# Mutating a minibinder against a 3'-5' exonuclease

The starting design is a 65-residue minibinder that lays its second and third helices against a 3'-5' exonuclease from Pseudorhodobacter sp. The target sequence may be just one domain of the enzyme.

Target: MSIIVVYDCEYLTKEGAMGRLWSGHDDPDPIVVQIGAVLLDLDANASIIDEIKIYIKPQDRNGVPYQLDPYFTDLTGISNEDIDKKAVDLASALHQFDAFSRGATFWSWGKDELFALGVSCFLRGIAPPISPRRFGNLKRALRQAGMPETEIKSTSSGELADYYGVGCASLSKHDGLDDAISLARAVGHLMGQGQLTAESFGMTTQETSGAHMAAPQVAKSR

Starting binder: DDDFDDLDDDDFDDDESNAEQLLRQLRRMYRVLLANAKDPDYSPRGLERIEWIIQVWFGEWDDEE

Here is the predicted structure of the unmutated complex.
Amino acid sequence: MSIIVVYDCEYLTKEGAMGRLWSGHDDPDPIVVQIGAVLLDLDANASIIDEIKIYIKPQDRNGVPYQLDPYFTDLTGISNEDIDKKAVDLASALHQFDAFSRGATFWSWGKDELFALGVSCFLRGIAPPISPRRFGNLKRALRQAGMPETEIKSTSSGELADYYGVGCASLSKHDGLDDAISLARAVGHLMGQGQLTAESFGMTTQETSGAHMAAPQVAKSR
Amino acid sequence: DDDFDDLDDDDFDDDESNAEQLLRQLRRMYRVLLANAKDPDYSPRGLERIEWIIQVWFGEWDDEE
Repeated sequence: MSIIVVYDCEYLTKEGAMGRLWSGHDDPDPIVVQIGAVLLDLDANASIIDEIKIYIKPQDRNGVPYQLDPYFTDLTGISNEDIDKKAVDLASALHQFDAFSRGATFWSWGKDELFALGVSCFLRGIAPPISPRRFGNLKRALRQAGMPETEIKSTSSGELADYYGVGCASLSKHDGLDDAISLARAVGHLMGQGQLTAESFGMTTQETSGAHMAAPQVAKSR
Repeated sequence: DDDFDDLDDDDFDDDESNAEQLLRQLRRMYRVLLANAKDPDYSPRGLERIEWIIQVWFGEWDDEE
């Protein structure tokens, strides 16, 4: 069974912070508050075989709980009450995320999720437990599948299923799991069209059981 | 999770692995923040966390070009 994880994160932000790389004095660190993820069977056109939503305690570098800004709550639907009731510490969250993967690689819409995970680990003083080699970028995969660069830049993770006409009205934009499902539906569409294959995700015919992390491809020498 | 201005800028090498591409983008972000280090609107925190991510998470692949 050839499997991948498709995931999305909700992380602290404010208007304009991305353009400043979260490095303005008033910008929050992009601390991950939620991971939404789905496990996809690539042999069945990326059918969803499992799903998870993990809430993570937003803590500053001193371990003090960070209060969610009303702007963030209005955007994502994630409240301080959700955190109080549901959130686990970062180490536990990453352990659950990795266990959920069954050794598969993780694919997000862009690289900001990986940066936000790295920043989260930095603030907590935790060496990231998952190798960067296990992460891939769906924007790159879909560009290679023919999605125009202008559309990639203007389409969010939550909008991607709608872009391909495979959206679902029940999905809430800016919910990590629903955004991951939007990504998965787009992947399934492109696989059904033959525009993505297991090879697009670094798999070969020899990777037939369990997912394997592909080694980074070395640039050809000149 | 509205769209981030993509860390993965216009320039990418199709021969790079995804991890190598992310590392290149982190180094690019570092250069941008370093160029703005004297701007009072920018916090030195941005440089510190990128340095840490490169050293701790990508340290096995940081071979000093």

The two helices cover a largely hydrophobic surface that includes target Leu21, Phe115, Phe122 and Pro132. The loop between them follows target Ser23 and His25, while the binder's acidic N-terminal stretch reaches target Lys111, Arg140 and Arg143.

Nothing here was measured: all structures and effects on binding are computed predictions. Each step mutates the current lead, the best design so far. Residues belong to the binder unless marked as the target's.

## Step 1: Asp1Gly, Ala19Leu, Phe58Tyr

Asp1 has no stable contact, while Ala19 in helix 2 and Phe58 in helix 3 rest on target Pro132. Is there any binding benefit from these mutations?

Prediction: No benefit, no harm. Leu19 also reaches target Arg133 and Tyr58 keeps the proline contact, but the starting design remains the current lead.

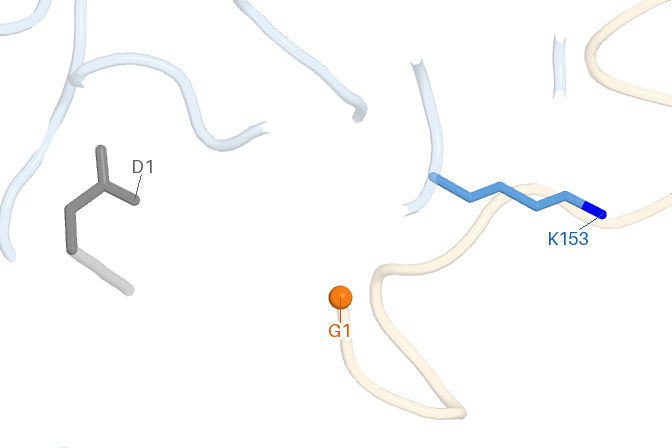
Asp1Gly near target Lys153, with the old binder overlaid on the new pose, the old side chain gray, the new residue orange and the target blue. In every panel, a dashed line is a polar contact in that particular model; the text follows the consensus of the predictions, so the two can differ.

## Step 2: Asn18Ala, Gln21Asn

In helix 2, Asn18 touches target Gly136 and Gln21 touches target Lys111. Does shortening both favour or disfavour binding?

Prediction: It does neither. The pose shifts, Ala18 adds target Asn137, and Asn21 only grazes target Lys111, so small gains and losses may cancel.

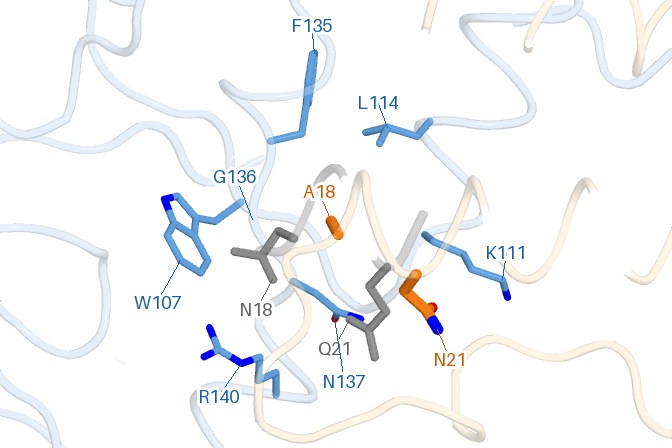
Asn18Ala and Gln21Asn with target Lys111, Gly136 and Asn137.

## Step 3: Asp2Gln, Phe4Tyr

In helix 1, Asp2 brushes target Met18, and Phe4 lies against target Met18, Trp22 and Asp112. Where does this variant stand relative to the current lead?

Prediction: Level with it. The pose shifts and neither new residue holds a contact, suggesting that this end of the binder contributes little.

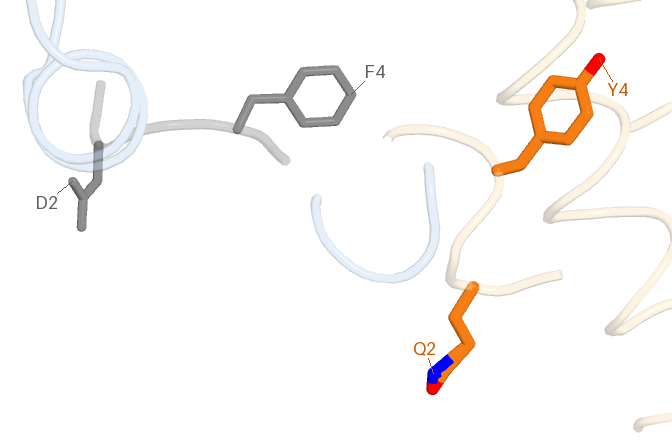
Phe4Tyr and Asp2Gln, with the old binder overlaid on the new pose and no target residue close enough to draw.

## Step 4: Asp10Glu, Leu26Ile, Ile53Glu

Loop residue Asp10 has no lasting partner. Leu26 in helix 2 meets target Phe115, and Ile53 in helix 3 covers target Phe115, Gly118 and Val119. What happens to binding?

Prediction: Modelled binding falls sharply, and no reliable pose emerges. Burying a carboxylate on a hydrophobic patch is a plausible cause, though Ile53Glu is not tested alone.

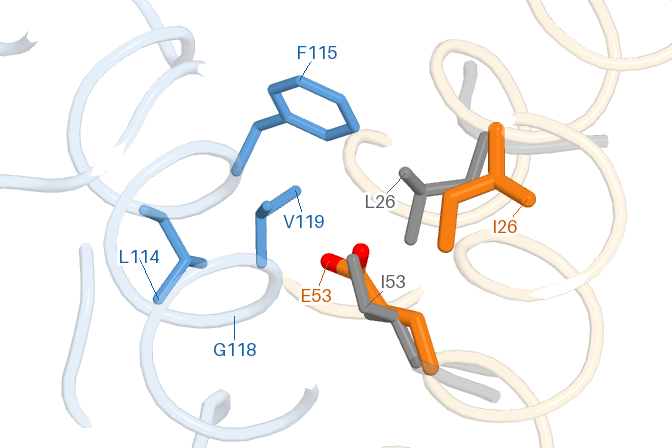
Ile53Glu and Leu26Ile with target Leu114, Phe115, Gly118 and Val119.

## Step 5: Asp1Asn, Gly46Gln, Ile53Asn

Asp1 is free, Gly46 in helix 3 grazes target Ser23, and Ile53 sits on the patch around target Phe115. Do these mutations offer any benefit?

Prediction: None. They are a large predicted liability, and the binder cannot be placed with confidence. Polar asparagine may suit the patch poorly, glutamine may crowd the target's loop, or both.

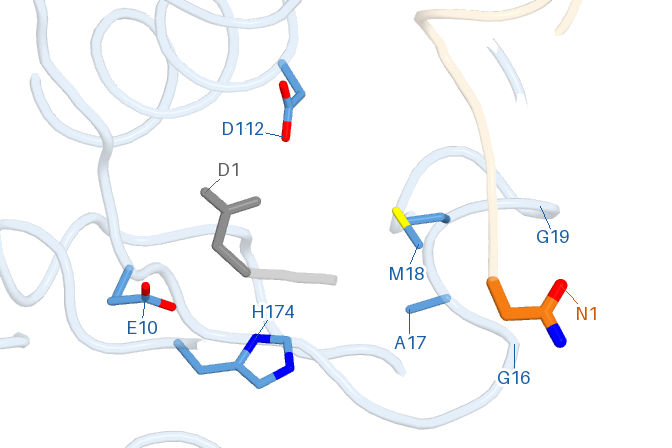
Asp1Asn overlaid on the earlier design's pose, near target Met18, Gly19 and Asp112.

## Step 6: Asp2Glu, Leu7Tyr

Asp2 and loop residue Leu7 only skim target Met18 and Leu21, respectively. Is binding favoured or disfavoured?

Prediction: Neither. Glu2 keeps the faint contact and Tyr7 finds no steady partner, so the added bulk apparently goes unused.

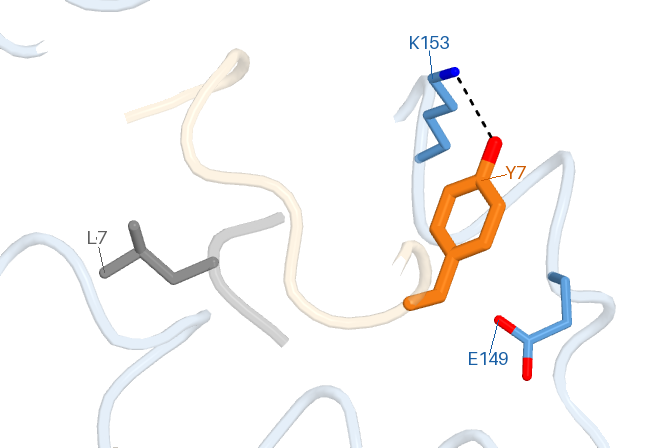
Leu7Tyr near target Glu149 and Lys153, with the old binder overlaid on the new pose.

## Step 7: Met29Arg, Pro40Thr, Trp61Met

Met29 in helix 2 touches target Leu21 and Phe115. The backbone of loop residue Pro40 hydrogen-bonds to target His25, and Trp61 in helix 3 leans on target Arg133. How does this variant compare with the current lead?

Prediction: About level. In a shifted pose, all three positions keep those partners. Arg29 gains a salt bridge to target Asp112 but approaches the positive target Lys111, which may offset it.

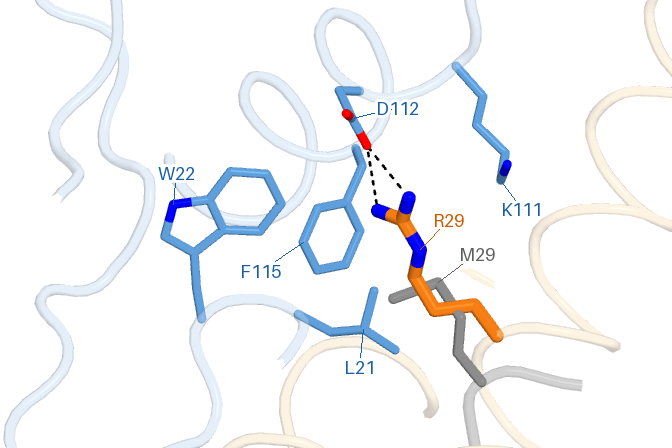
Met29Arg with target Leu21, Lys111, Asp112 and Phe115.

## Step 8: Asp3Ser, Arg49Ser

Asp3 in helix 1 scarcely reaches the target. Arg49 in helix 3 hydrogen-bonds to target Leu21, Trp22 and Ser23, pairs with target Asp29, and lies against target Val119 and Phe122. What do two serines do to binding?

Prediction: Computed binding stays put. The pose shifts and Ser49 keeps only target Phe122. New contacts elsewhere, such as Leu22 with target Phe135, may compensate for the lost network.

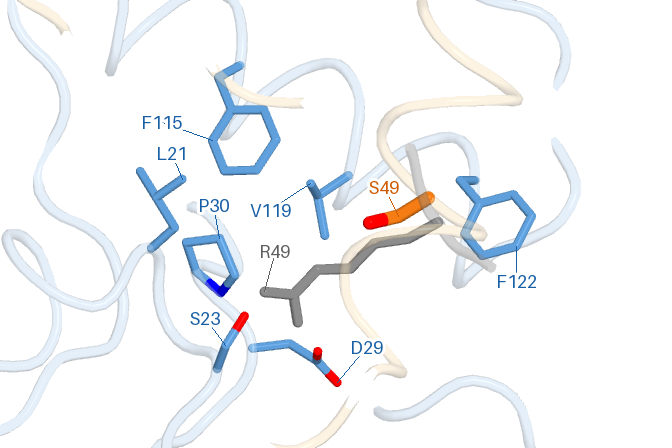
Arg49Ser with target Ser23, Asp29, Val119 and Phe122.

## Step 9: Leu7Pro, Asp8Asn, Val56Asn

Leu7 skims target Leu21, its loop neighbour Asp8 forms a salt bridge with target Lys111, and Val56 in helix 3 touches target Ala127. Is there any gain in binding?

Prediction: No gain and no loss. Pro7 and Asn8 hold no contacts, and Asn56 just brushes target Pro128. The salt bridge seems dispensable in this design.

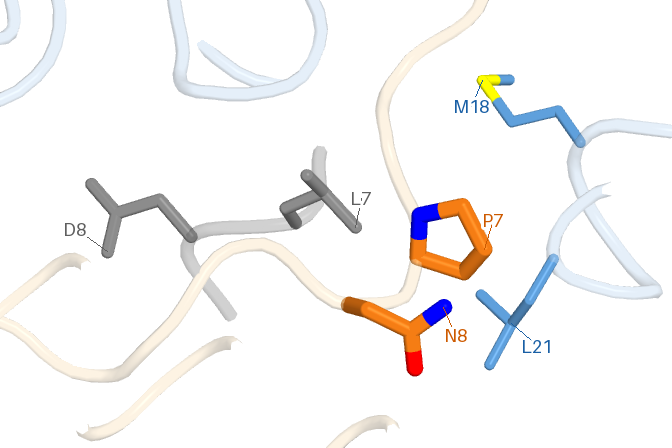
Leu7Pro and Asp8Asn near target Met18 and Leu21, with the old binder overlaid on the new pose.

## Step 10: Tyr42Pro, Gly46Asp, Trp61Gln

Loop residue Tyr42 rests on target Arg20 and Ser23, and its backbone bonds to target His25. Gly46 borders target Ser23, and Trp61 meets target Arg133. Does this set favour or disfavour binding?

Prediction: It strongly disfavours modelled binding, leaving no trustworthy pose. Proline could distort the loop and aspartate could crowd it, but their effects cannot be separated from losing Trp61.

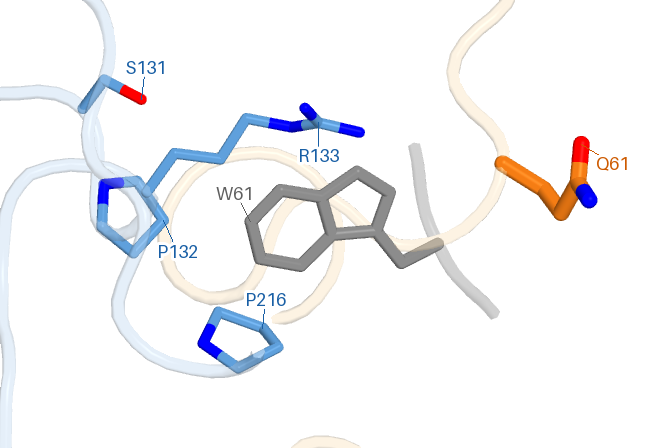
Trp61Gln with target Ser131, Pro132 and Arg133.

## Step 11: Asp9Phe, Ala19Glu

Loop residue Asp9 has no stable partner, and Ala19 touches target Pro132. Where does this variant stand against the current lead?

Prediction: Ahead, and both mutations carry forward. The pose shifts, Phe9 settles among target Lys139, Arg143, Glu149, Ile152 and Lys153, and Glu19 adds target Arg133. The ring may exploit the isoleucine and the hydrocarbon stems of the charged residues, while glutamate may suit the nearby arginine. Neither mutation can take sole credit.

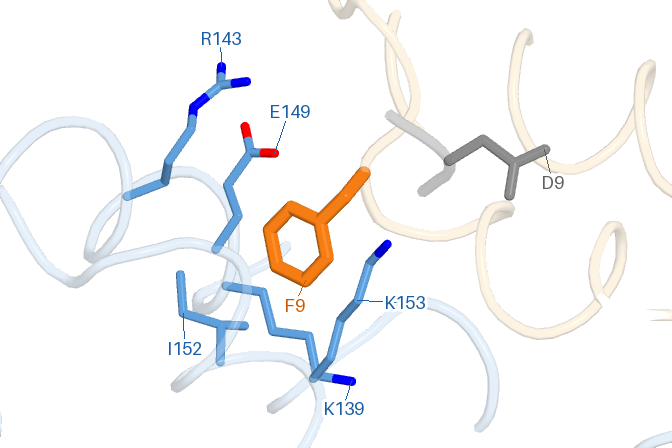
Asp9Phe among target Lys139, Arg143, Glu149, Ile152 and Lys153, with the old binder overlaid on the new pose.

## Step 12: Leu7Phe, Asp8Ile, Met29Lys

Leu7 now touches target Lys111, Asp8 forms salt bridges with target Lys111 and Lys139, and Met29 contacts target Leu21, Lys111 and Phe115. How does binding respond?

Prediction: Binding is expected to decrease. Phe7 makes only glancing contact, Ile8 disengages, and Lys29 pairs with target Asp112 but leaves target Phe115. All three positions tolerate other mutations in the starting design, so the cost may reflect the new pose or these particular side chains.

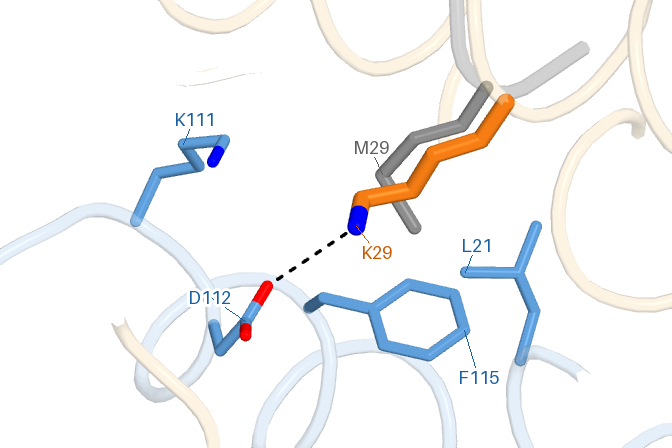
Met29Lys with target Leu21, Lys111, Asp112 and Phe115.

## Step 13: Gly46Ala, Arg49Phe

Gly46 still grazes target Ser23, and Arg49 retains its hydrogen bonds and its salt bridge to target Asp29. Is there any benefit from this pair?

Prediction: None; it is a predicted liability. Phe49 trades those bonds for wider packing, including target Phe115 and Leu123. Leu26 loses target Phe115 and Ile53 loses target Val119, so the pair may unsettle how the helices sit.

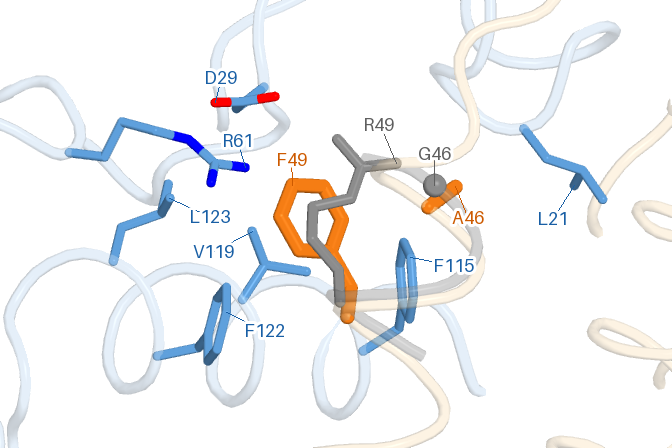
Arg49Phe and Gly46Ala with target Leu21, Asp29, Phe115 and Phe122.

## Step 14: Leu33Phe, Tyr42Trp

Leu33 in helix 2 touches target Leu21, and Tyr42 lies on target Arg20 and Ser23. Do larger side chains favour or disfavour binding?

Prediction: They disfavour it in the model. Both keep their partners, but Leu26 again loses target Phe115 and Ile53 loses target Val119. Extra bulk may prop the helices away from that patch.

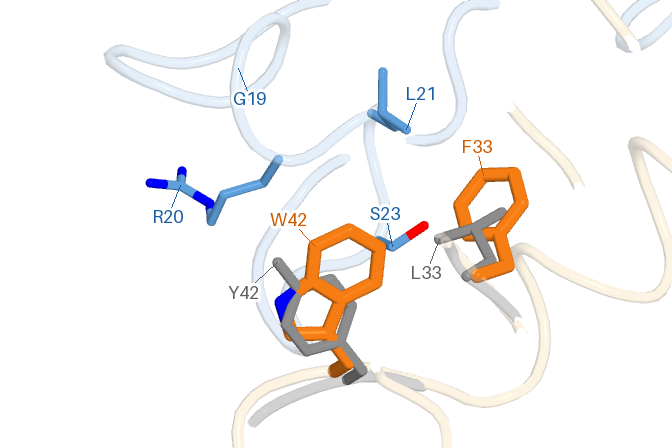
Tyr42Trp and Leu33Phe with target Arg20, Leu21 and Ser23.

## Step 15: Asp15Ser, Glu16Leu, Gln21Asn

In the loop before helix 2, Asp15 is free and the Glu16 backbone bonds to target Arg140, which Gln21 also touches. Where does this variant place relative to the current lead?

Prediction: Ahead, so all three mutations carry forward. Their own contacts are unchanged and do not explain the gain. Removing two negative charges may let the acidic loop rearrange: Asp8 gains a salt bridge to target Lys153 and Asp10 to target Lys139, while Phe9 moves to target Lys111.

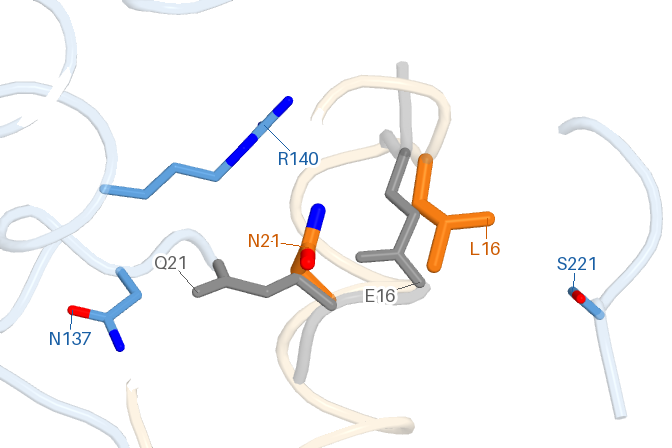
Glu16Leu and Gln21Asn with target Asn137 and Arg140.

## Step 16: Asp1Met, Asp5Ser, Ser43Ala

Near the N-terminus, Asp1 and Asp5 lack stable contacts. Loop residue Ser43 touches target His25 and bonds backbone to backbone with target Ser23. What happens to binding?

Prediction: Modelled binding holds steady, and the current lead stays. Ala43 preserves both contacts, suggesting that the hydroxyl is unnecessary.

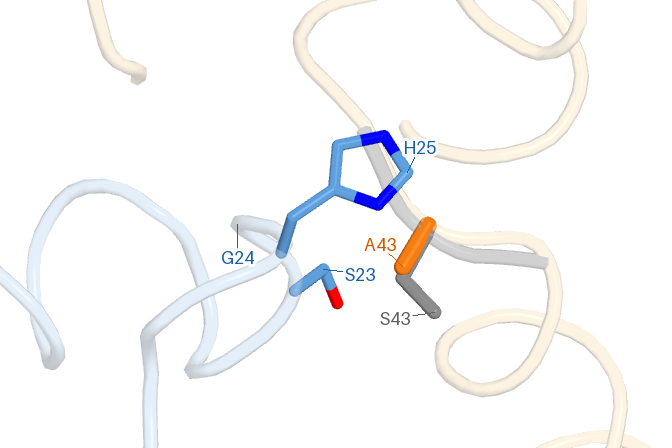
Ser43Ala with target Ser23, Gly24 and His25.

## Step 17: Tyr42Gly, Arg49Phe

Tyr42 contacts target Arg20, Ser23 and His25, while Arg49 bonds to the same target loop, including target Asp29. Does binding benefit from replacing both?

Prediction: No, the pair is a predicted liability. The pose shifts, Gly42 holds no contact, and Pro40 loses its bond to target His25. Phe49 packs as in step 13. Glycine may leave the binder's loop too flexible.

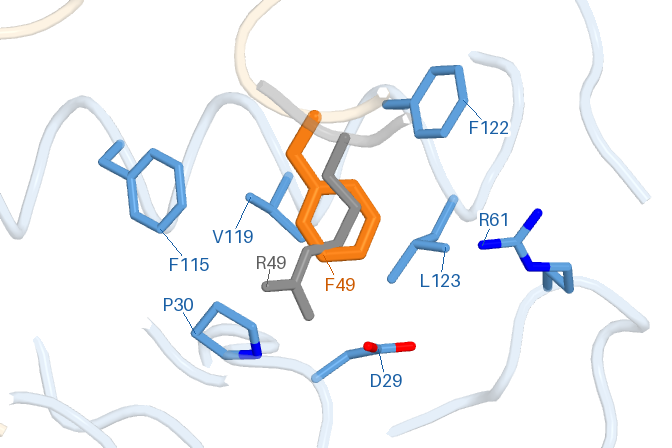
Arg49Phe with target Asp29, Phe115, Val119 and Phe122.

## Step 18: Ser17Thr, Arg49Phe

Loop residue Ser17 brushes target Arg140, and Arg49 holds its network around target Ser23 and Asp29. Does this pair favour or disfavour binding?

Prediction: It does neither. Thr17 remains peripheral, and Phe49 again covers target Phe115, Val119, Phe122 and Leu123, perhaps making up for the lost polar bonds. This points to Tyr42Gly as the likelier cost in step 17 and, less directly, to Gly46Ala in step 13.

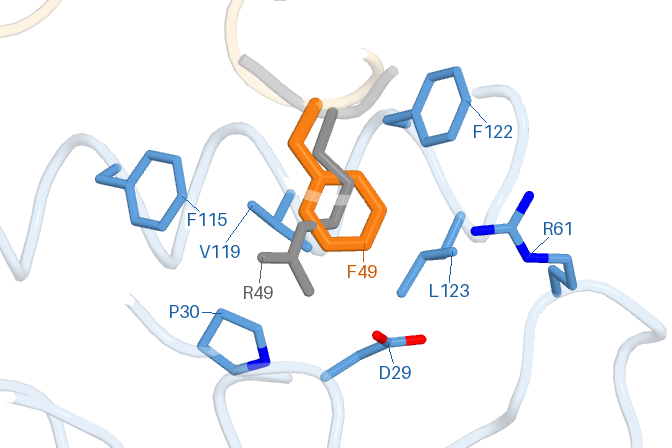
Arg49Phe with target Phe115, Val119, Phe122 and Leu123.

## The final design

The best design by prediction comes from step 15 and carries Asp9Phe, Asp15Ser, Glu16Leu, Ala19Glu and Gln21Asn. It ranks above the start, and its interface is modelled with confidence.

Final binder: DDDFDDLDFDDFDDSLSNEENLLRQLRRMYRVLLANAKDPDYSPRGLERIEWIIQVWFGEWDDEE

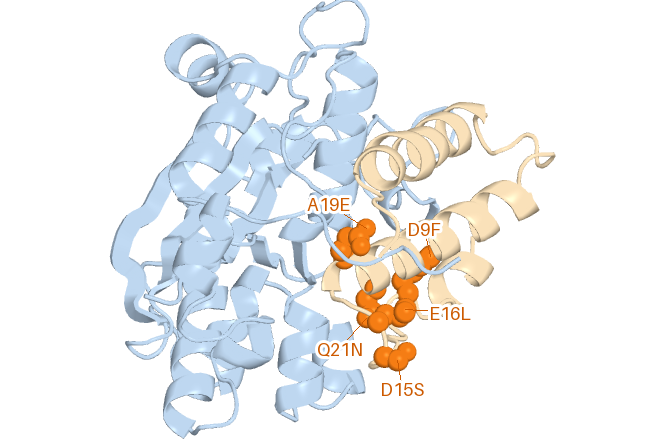
The final complex, with the target pale blue, the binder pale orange and side chains that differ from the start as orange spheres.

## What this target wants

The predictions favour hydrophobic side chains over target Leu21, Phe115, Val119 and Phe122, supplied here by Leu26, Met29, Leu33, Trp52 and Ile53, with Trp57 reaching target Pro132. Neither tryptophan is mutated, so their roles rest on contacts alone.

Along target Ser23 and His25, they favour keeping Tyr42 and Gly46. Every variant that changes either falls behind, although always with other mutations present. Position 49 is more forgiving than its many bonds suggest, accepting serine or phenylalanine in some combinations.

Toward the target's basic residues, the predictions favour Phe9 with Glu19, and Ser15 with Leu16 and Asn21, leaving Asp8, Asp10 and Asp14 to form salt bridges. Mutations in the first five residues bring no evident gain. The changes to avoid appear to be a polar or charged residue at 53, a side chain at 46, proline or glycine at 42, and added bulk at 33 and 42 together.